# Tuning a minibinder against an alpha-type protein kinase domain-containing protein

The starting design was a 66-residue minibinder that lay with its first helix along the target, an alpha-type protein kinase domain-containing protein from Gammaproteobacteria.

Target sequence: MTTRQEQYIRDNILPGQVLRLFCQFTTPAKNKHLLLVGIEPSPLLFMVNSQIHPYVRSRAHLKSCQVLLKASEHFFLAHDSYVDCRNVCTNFSLDDLIMQVHRDARRLKGFINEEAQEQVIAAIKACPVLEKHYQNLILAELAELEAF

Starting binder: SEKIMREMAISALTMIEIRLQLKLIELQDEHARSGGKNAEEIERKQRIVRGKIEIVQAMLRFLRSQ

Predicted starting complex, target first:
Amino acid sequence: MTTRQEQYIRDNILPGQVLRLFCQFTTPAKNKHLLLVGIEPSPLLFMVNSQIHPYVRSRAHLKSCQVLLKASEHFFLAHDSYVDCRNVCTNFSLDDLIMQVHRDARRLKGFINEEAQEQVIAAIKACPVLEKHYQNLILAELAELEAF
Amino acid sequence: SEKIMREMAISALTMIEIRLQLKLIELQDEHARSGGKNAEEIERKQRIVRGKIEIVQAMLRFLRSQ
Repeated sequence: MTTRQEQYIRDNILPGQVLRLFCQFTTPAKNKHLLLVGIEPSPLLFMVNSQIHPYVRSRAHLKSCQVLLKASEHFFLAHDSYVDCRNVCTNFSLDDLIMQVHRDARRLKGFINEEAQEQVIAAIKACPVLEKHYQNLILAELAELEAF
Repeated sequence: SEKIMREMAISALTMIEIRLQLKLIELQDEHARSGGKNAEEIERKQRIVRGKIEIVQAMLRFLRSQ
């Protein structure tokens, strides 16, 4: 992959996109959907899961950190899914994202819609267990997008 | 629905454009390395890929203006 190819792919990786990424850090290692919510200084992502974990489901303050993505509104989802705003995934470098997209552009799934974006922002602001440092970084980057 | 089908089309065309742009960059690098050898064949391939990119970009502009 050349520097010009790298730059082209980098310009197409934007916050608000769901990506399907190979996650070496999971047990077992597998492909998962993740929502990109920050790029600088490094990629910040939330897991996109098919279900809310039972532990979370029974606890209102944790459940409020889950955002529904309706499959009827997001063509790239086979079923309704939930963005887990509790924990920021920091396991990917930007180079890793670029490499995976270079191998397969279908890994760029699509943007979440405006309603889902608003709900993610609200969840980030309200989530009591999300680290303050990440809350601030994500909201600053997403606030730039809202100014459009 | 019409909105969902449009979003699917935009996503598919974006992936196609990414592949075409990467191919164009590869051909540009090949052209630079050739030192003139096979330049006409490489330039012909570049024109084909550029033409495809123009069509894809026009389709994307149309879909995004909806």

Binder Met8 and Ser11 rested on target Phe75, and Met15 on target Ala105 and Arg106. Further along, binder Ile18, Gln21, Leu22 and Ile25 covered the target's N-terminal helix, while Gln28 and Asp29 made polar contacts with target Arg4.

All structures and binding outcomes here were computed, and none was checked by experiment. Each variant was made from, and compared with, the best binder so far, called the parent sequence.

## 1. p.Glu17Trp/p.Ile25Val

Binder Glu17 grazed target Tyr8, and Ile25 packed against target Arg4 and Gln5. Predicted affinity fell, and no reliable pose emerged. The bulky tryptophan or the shorter valine could have disturbed the fit.

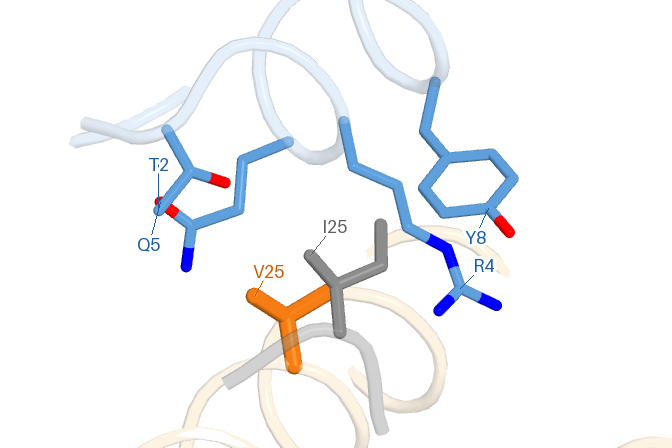
The p.Ile25Val site near target Arg4, Gln5 and Tyr8, with the old side chain gray, the new one orange and target residues blue. Dashes in these pictures mark polar contacts in a single prediction; some don't hold up in repeat predictions, and the text doesn't count them.

## 2. p.Ser11Asn/p.Glu30Met

Binder Ser11 touched target Phe75 and hydrogen-bonded to the target's Lys109 backbone, while Glu30 had no lasting contact. Predicted binding was stronger, and both mutations were carried forward. Asn11 kept the packing without the hydrogen bond, and Met30 stayed off the target, so the contacts left the gain unexplained.

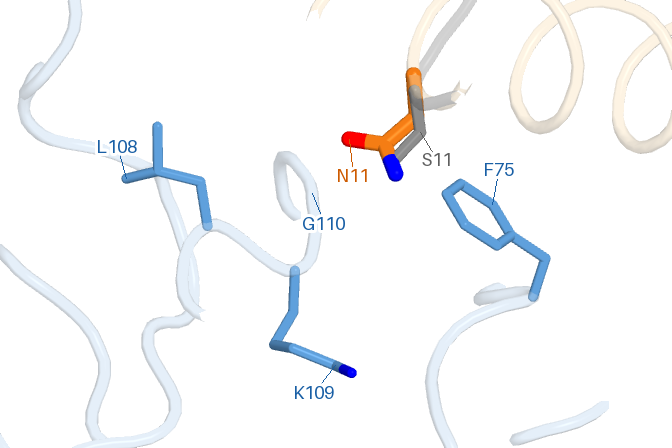
The p.Ser11Asn site with target Phe75 and Lys109.

## 3. p.Ile25Gln

In the parent sequence, Ile25 lay against target Arg4, Gln5 and Tyr8. Predicted affinity rose sharply, making this the new parent sequence.

Gln25 touched only target Gln5, but the pose shifted. Binder Lys3 gained a salt bridge to target Glu114, Glu7 bonded to that residue's backbone, and Met8 reached target Glu73. Some contacts went, including binder Met15 on target Arg106. The benefit probably came from the new seating more than from glutamine's own contact.

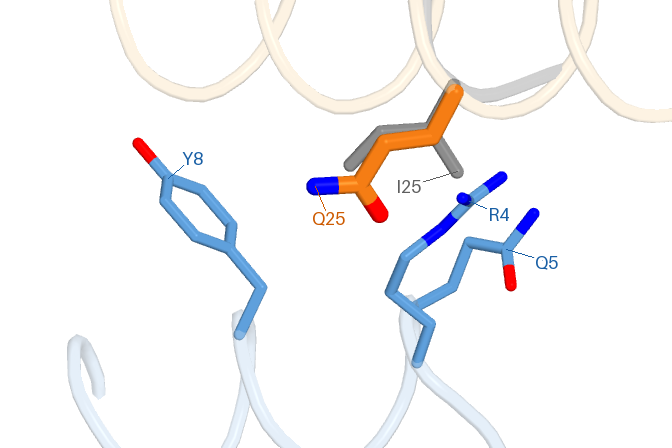
The p.Ile25Gln site with target Arg4, Gln5 and Tyr8, the old binder overlaid on the new pose.

## 4. p.Ile4Gly/p.Arg19Leu

Binder Ile4 sat on target Glu73, and Arg19 on target Arg106. Predicted binding was far weaker, with no dependable pose. Glycine removes a side chain and destabilizes helices, which may have mattered, though the leucine could also have contributed.

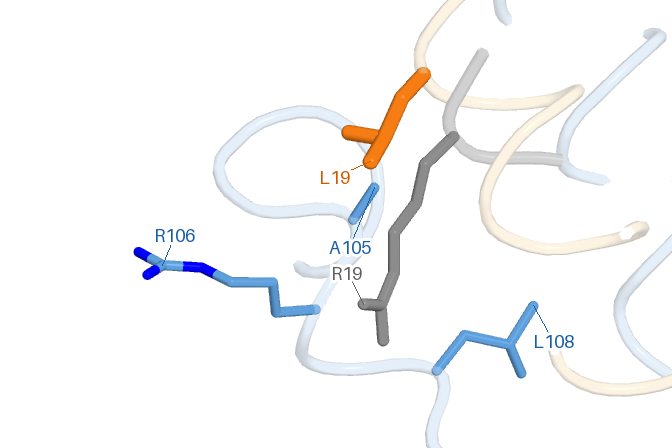
The p.Arg19Leu site beside target Ala105, Arg106 and Leu108.

## 5. p.Gln25Ile/p.Asn38Gly

Binder Gln25 touched target Gln5, while Asn38, in the second helix, had no steady partner. Predicted affinity was much lower. Ile25 regained target Arg4, but the binder moved and lost its new links to target Glu114 and Glu73. This looked like a reversal of the earlier shift, although the glycine's share was unknown.

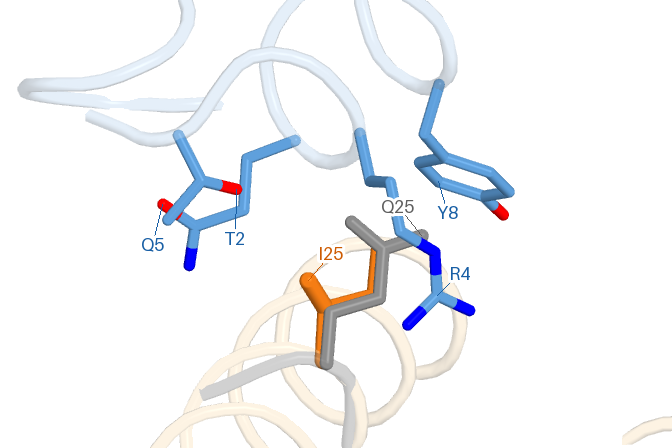
The p.Gln25Ile site with target Arg4, Gln5 and Tyr8, the old binder overlaid on the new pose.

## 6. p.Arg19Gln/p.Leu22Phe

Binder Arg19 leaned on target Arg106, and Leu22 nestled among target Gln5, Tyr8 and Ile9. Predicted affinity fell steeply, and the binder could not be placed with confidence. An aromatic ring may have fitted the leucine's site poorly, but the two effects were not separable.

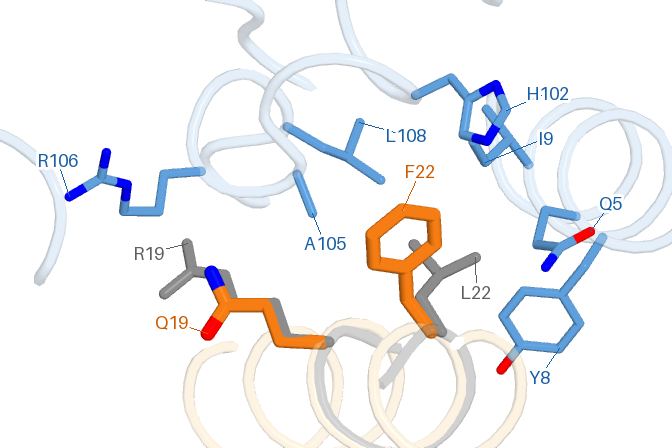
The p.Arg19Gln/p.Leu22Phe sites near target Tyr8, Ile9 and Arg106, overlaid on the earlier pose.

## 7. p.Met8Glu/p.Glu26Asp

Binder Met8 packed on the target loop at Glu73, His74 and Phe75, whereas Glu26 only brushed target Gln5. This pair gave much weaker predicted binding and no convincing pose. Replacing a greasy side chain with an acid beside target Glu73 was a plausible cause.

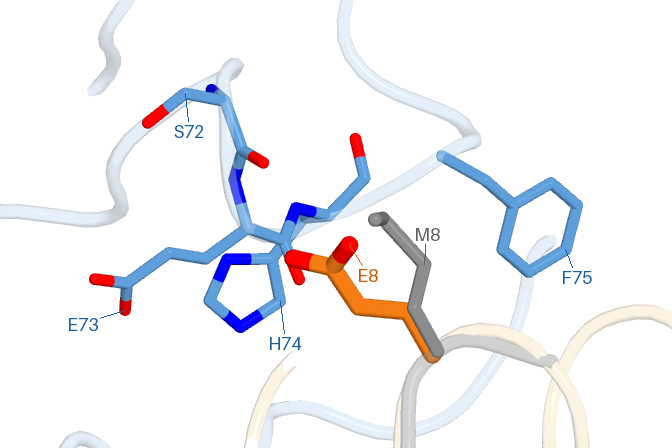
The p.Met8Glu site with target Ser72 through Phe75, overlaid on the earlier pose.

## 8. p.Glu7Asp/p.Gln25Ile

Binder Glu7 touched target Asn113 and bonded to the backbone of target Glu114, close to its like-charged side chain. Binder Gln25 rested on target Gln5. Predicted affinity was higher, and both mutations entered the parent sequence.

Asp7 made no steady contact, while Ile25 covered target Arg4, Gln5 and Tyr8. Binder Asn11 lost target Gly110, and Asp29 lost a hydrogen bond to target Gln5. This sequence differed from variant 2 only at position 7, so aspartate helped when isoleucine was present. The shorter acid may have eased repulsion, letting the favorable seating coexist with isoleucine's broader packing.

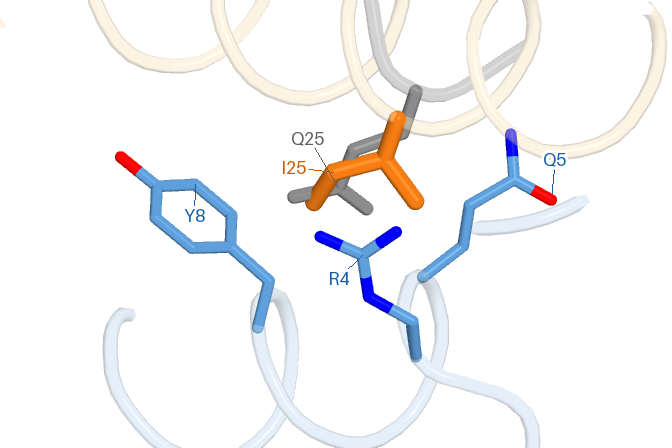
The p.Gln25Ile site against target Arg4, Gln5 and Tyr8.

## 9. p.Ser1Asp/p.Gly51Ser

Neither binder Ser1, at the chain's tip, nor Gly51, in the second helix, held a target contact. Predicted affinity was essentially unchanged, and the parent sequence stayed. The replacements also lay clear of the target, which probably explained the indifference.

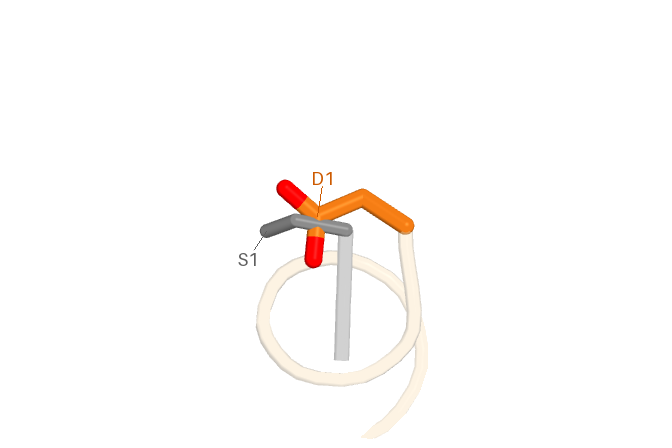
The p.Ser1Asp site, with no target residue near enough to draw.

## 10. p.Asn11Gln/p.Arg19Lys

Binder Asn11 by now packed on target Phe75 and Phe111 and hydrogen-bonded to the latter's backbone. Binder Arg19 touched target Arg106 despite their shared charge. Predicted binding became much weaker.

Gln11 bonded to the target's Leu108 backbone instead, and Lys19 found no stable partner. The pose shifted, taking binder Met8 off target Glu73 and His74, and Ala12 off target Phe75. The longer amide may have pushed the helix out of register, though the lysine could have shared the blame.

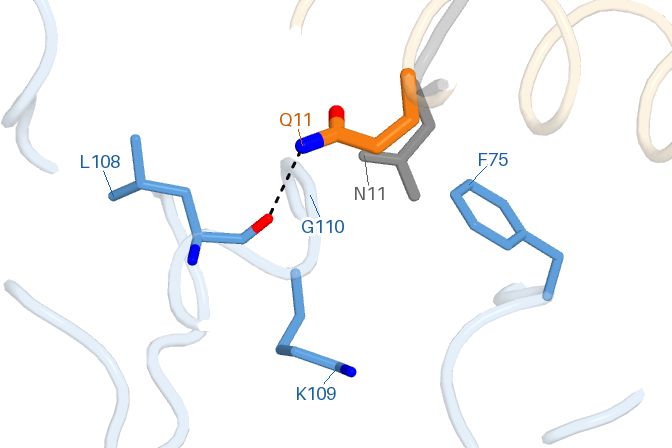
The p.Asn11Gln site with target Phe75, Leu108 and Lys109, the old binder overlaid on the new pose.

## 11. p.Gln28Asn

Binder Gln28 hydrogen-bonded to target Arg4 at one end of the interface. Shortening it by one carbon made predicted affinity fall sharply. Asn28 had no lasting contact, suggesting that the amide needed glutamine's reach.

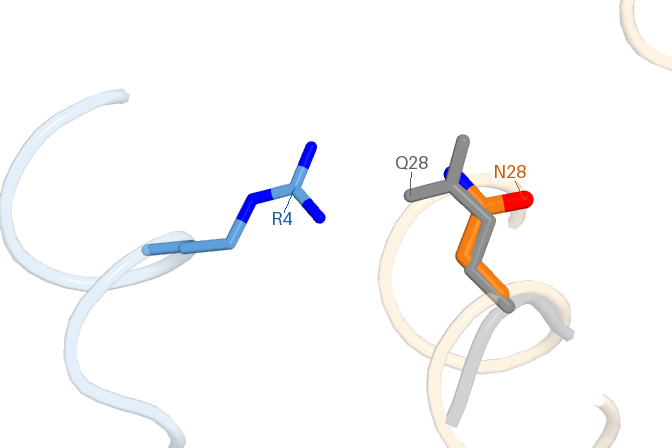
The p.Gln28Asn site and target Arg4, the old binder overlaid on the new pose.

## 12. p.Ile10Tyr/p.Asn11Asp

Binder Ile10 had no steady contact, while Asn11 held target Phe75 and Phe111. Predicted affinity was lower. Tyr10 gained no partner, and Asp11 kept the packing and backbone bond while adding target Gly110. The contacts did not explain the decline, though partly burying a charge might have been costly.

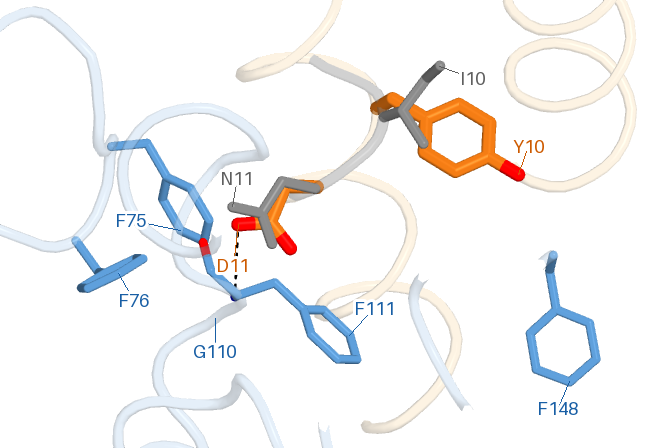
The p.Ile10Tyr/p.Asn11Asp sites near target Phe75, Gly110 and Phe111.

## 13. p.Ala12Asn/p.Leu22Arg

Binder Ala12 sat against target Phe75, and Leu22 against target Tyr8 and Ile9. The result was far weaker predicted binding, without a trustworthy pose. Both mutations put larger, polar groups against hydrophobic surfaces, so either could have spoiled the packing.

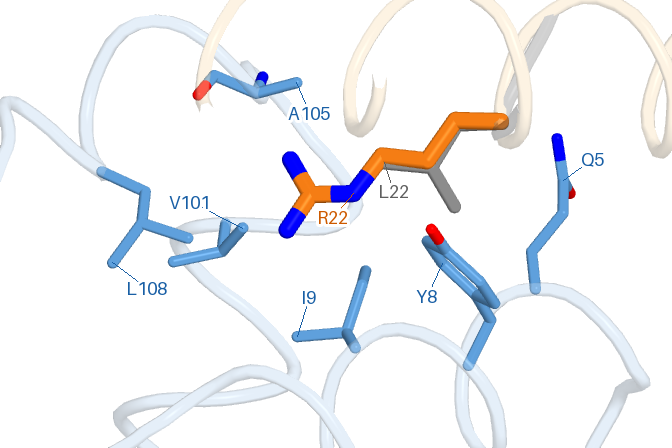
The p.Leu22Arg site with target Tyr8 and Ile9, overlaid on the earlier pose.

## 14. p.Met15Glu/p.Leu22Ile

Binder Met15 lay between target Phe75 and the stretch from Leu108 to Phe111, while Leu22 touched target Tyr8 and Ile9. Predicted affinity fell a long way, and the pose was uncertain. Burying glutamate was probably unfavorable, though isoleucine's different branching may also have hurt.

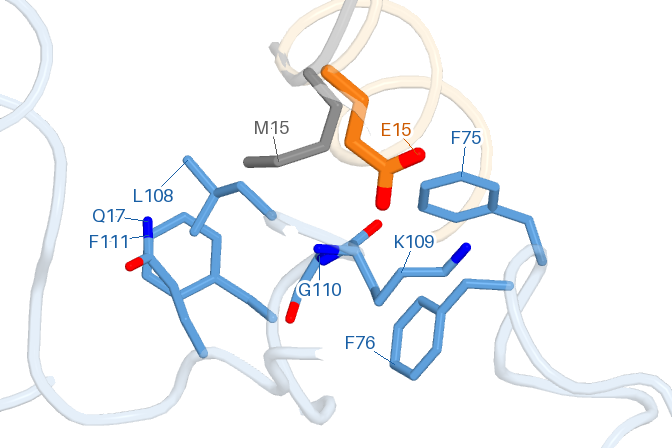
The p.Met15Glu site among target Phe75, Leu108 and Phe111, overlaid on the earlier pose.

## 15. p.Met5Glu

Binder Met5 belonged to the first helix but had no regular target contact. Predicted binding stayed about the same, and the mutation was not kept. Glu5 made no contact either, consistent with a position outside the interface that tolerated charge.

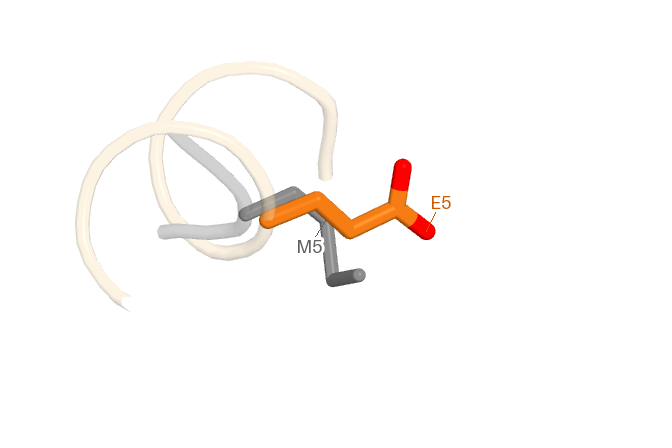
The p.Met5Glu site, with no target residue close enough to show.

## 16. p.Lys3His/p.Leu22Phe

Binder Lys3 formed the salt bridge to target Glu114, and Leu22 packed on target Tyr8 and Ile9. Predicted affinity was far lower.

His3 lost the bridge, and Phe22 touched target Gln5, Ile9 and His102 but not Tyr8. Binder Met15 and Ile18 also lost target Leu108, and Arg19 lost target Arg106. The ring may have pried the helix away, compounding the missing charge pair.

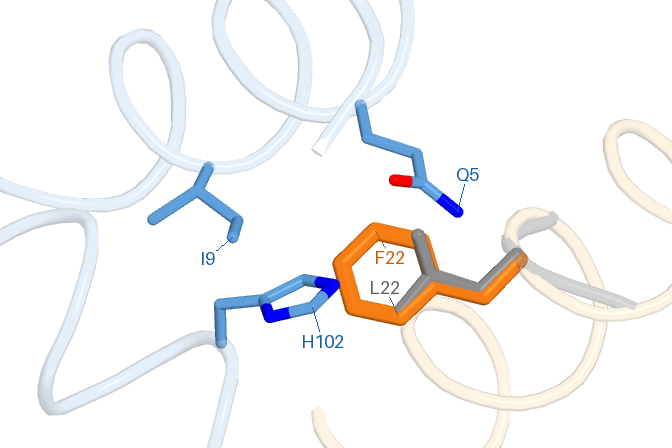
The p.Leu22Phe site with target Gln5, Ile9 and His102, the old binder overlaid on the new pose.

## 17. p.Leu22Gln/p.Glu26His

Binder Leu22 covered target Tyr8 and Ile9, while Glu26 only skimmed target Gln5. Predicted binding was much weaker, and no clear pose was found. Losing leucine's hydrophobic packing seemed the likelier cause, though it was not isolated.

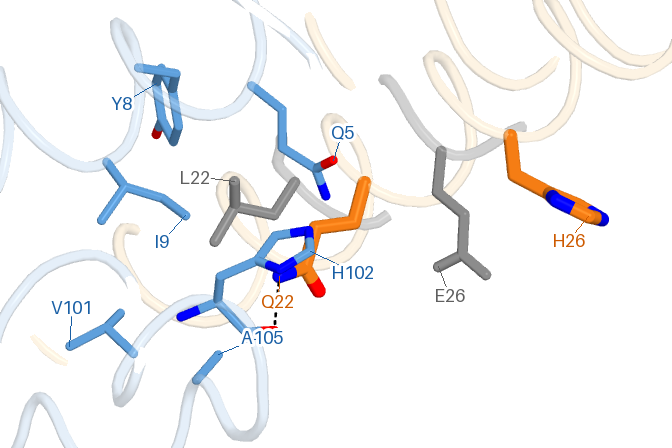
The p.Leu22Gln/p.Glu26His sites near target Gln5, Tyr8 and Ile9.

## 18. p.Met15Gln/p.Ile25Arg

Binder Met15 filled the site around target Phe75, Leu108 and Phe111, and Ile25 lay on target Arg4, Gln5 and Tyr8. Predicted affinity fell heavily, leaving no credible pose. Glutamine may have been too polar for its site, and arginine may have been repelled by target Arg4.

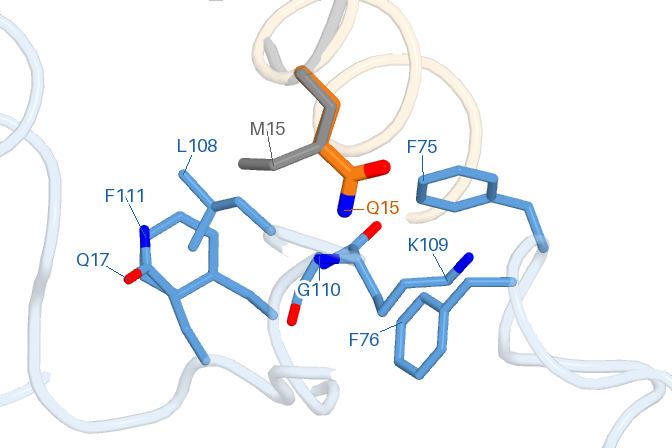
The p.Met15Gln site among target Phe75, Leu108 and Phe111, overlaid on the earlier pose.

## 19. p.Met15Asp

Binder Met15, packed on target Phe75 and Leu108 through Phe111, was here changed alone. Predicted binding was far weaker.

Asp15 left that site to touch target Ala105 and bond to the target's Arg106 backbone. As the pose shifted, binder Met8 lost target Glu73 and His74, and Asn11 lost its bond to target Phe111. Together with the glutamate and glutamine variants, this suggested a need for a hydrophobic side chain.

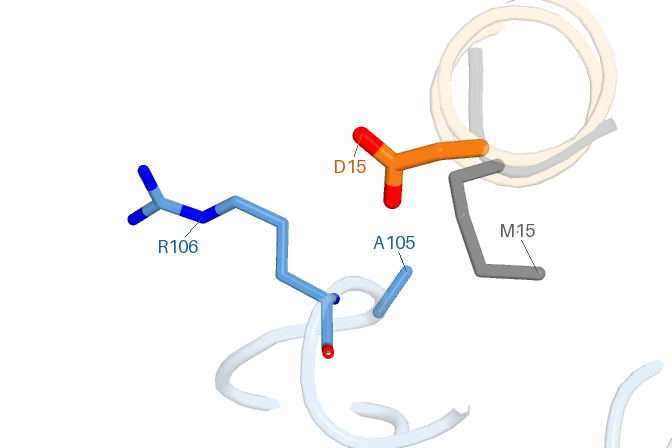
The p.Met15Asp site with target Ala105 and Arg106, the old binder overlaid on the new pose.

## The best design and what the target wants

Variant 8 was the best overall, with a confidently modelled interface and much higher predicted affinity than the start. It carried p.Glu7Asp/p.Ser11Asn/p.Glu30Met, with position 25 back at isoleucine.

Final binder: SEKIMRDMAINALTMIEIRLQLKLIELQDMHARSGGKNAEEIERKQRIVRGKIEIVQAMLRFLRSQ

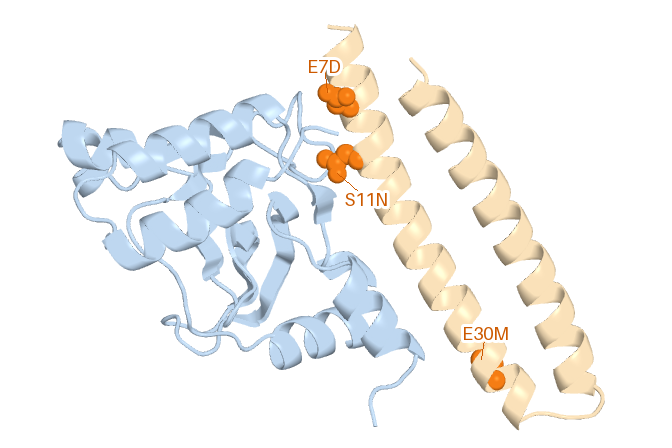
The final complex, with the target pale blue, the binder pale orange and side chains that differ from the start as orange spheres.

The predictions favored one helix spanning two largely hydrophobic patches. In the first, binder Ile4 and Met8 lay on the target loop around Glu73, Ala12 sat on target Phe75, and Met15 packed between target Phe75, Leu108 and Phe111. Binder Asn11 added a short, neutral amide bonded to the target backbone. In the second, binder Ile18, Gln21, Leu22 and Ile25 gathered around target Tyr8. Every variant that replaced Leu22 had much lower predicted affinity, although each carried another mutation.

At the ends, the predictions favored a positive binder Lys3 facing target Glu114, a short Asp7 alongside Ile25, and a Gln28 long enough to reach target Arg4. Binder Arg19 appeared worth keeping against target Arg106, though it was never changed alone. Binder positions 1, 5 and 51 tolerated the changes tried.

The best-supported things to avoid were an acid at binder position 15 and a shortened amide at 28. Paired mutations also argued against charge at 8 or 11, a longer amide at 11, glycine at 4, a larger polar residue at 12, and polar or bulky residues at 22.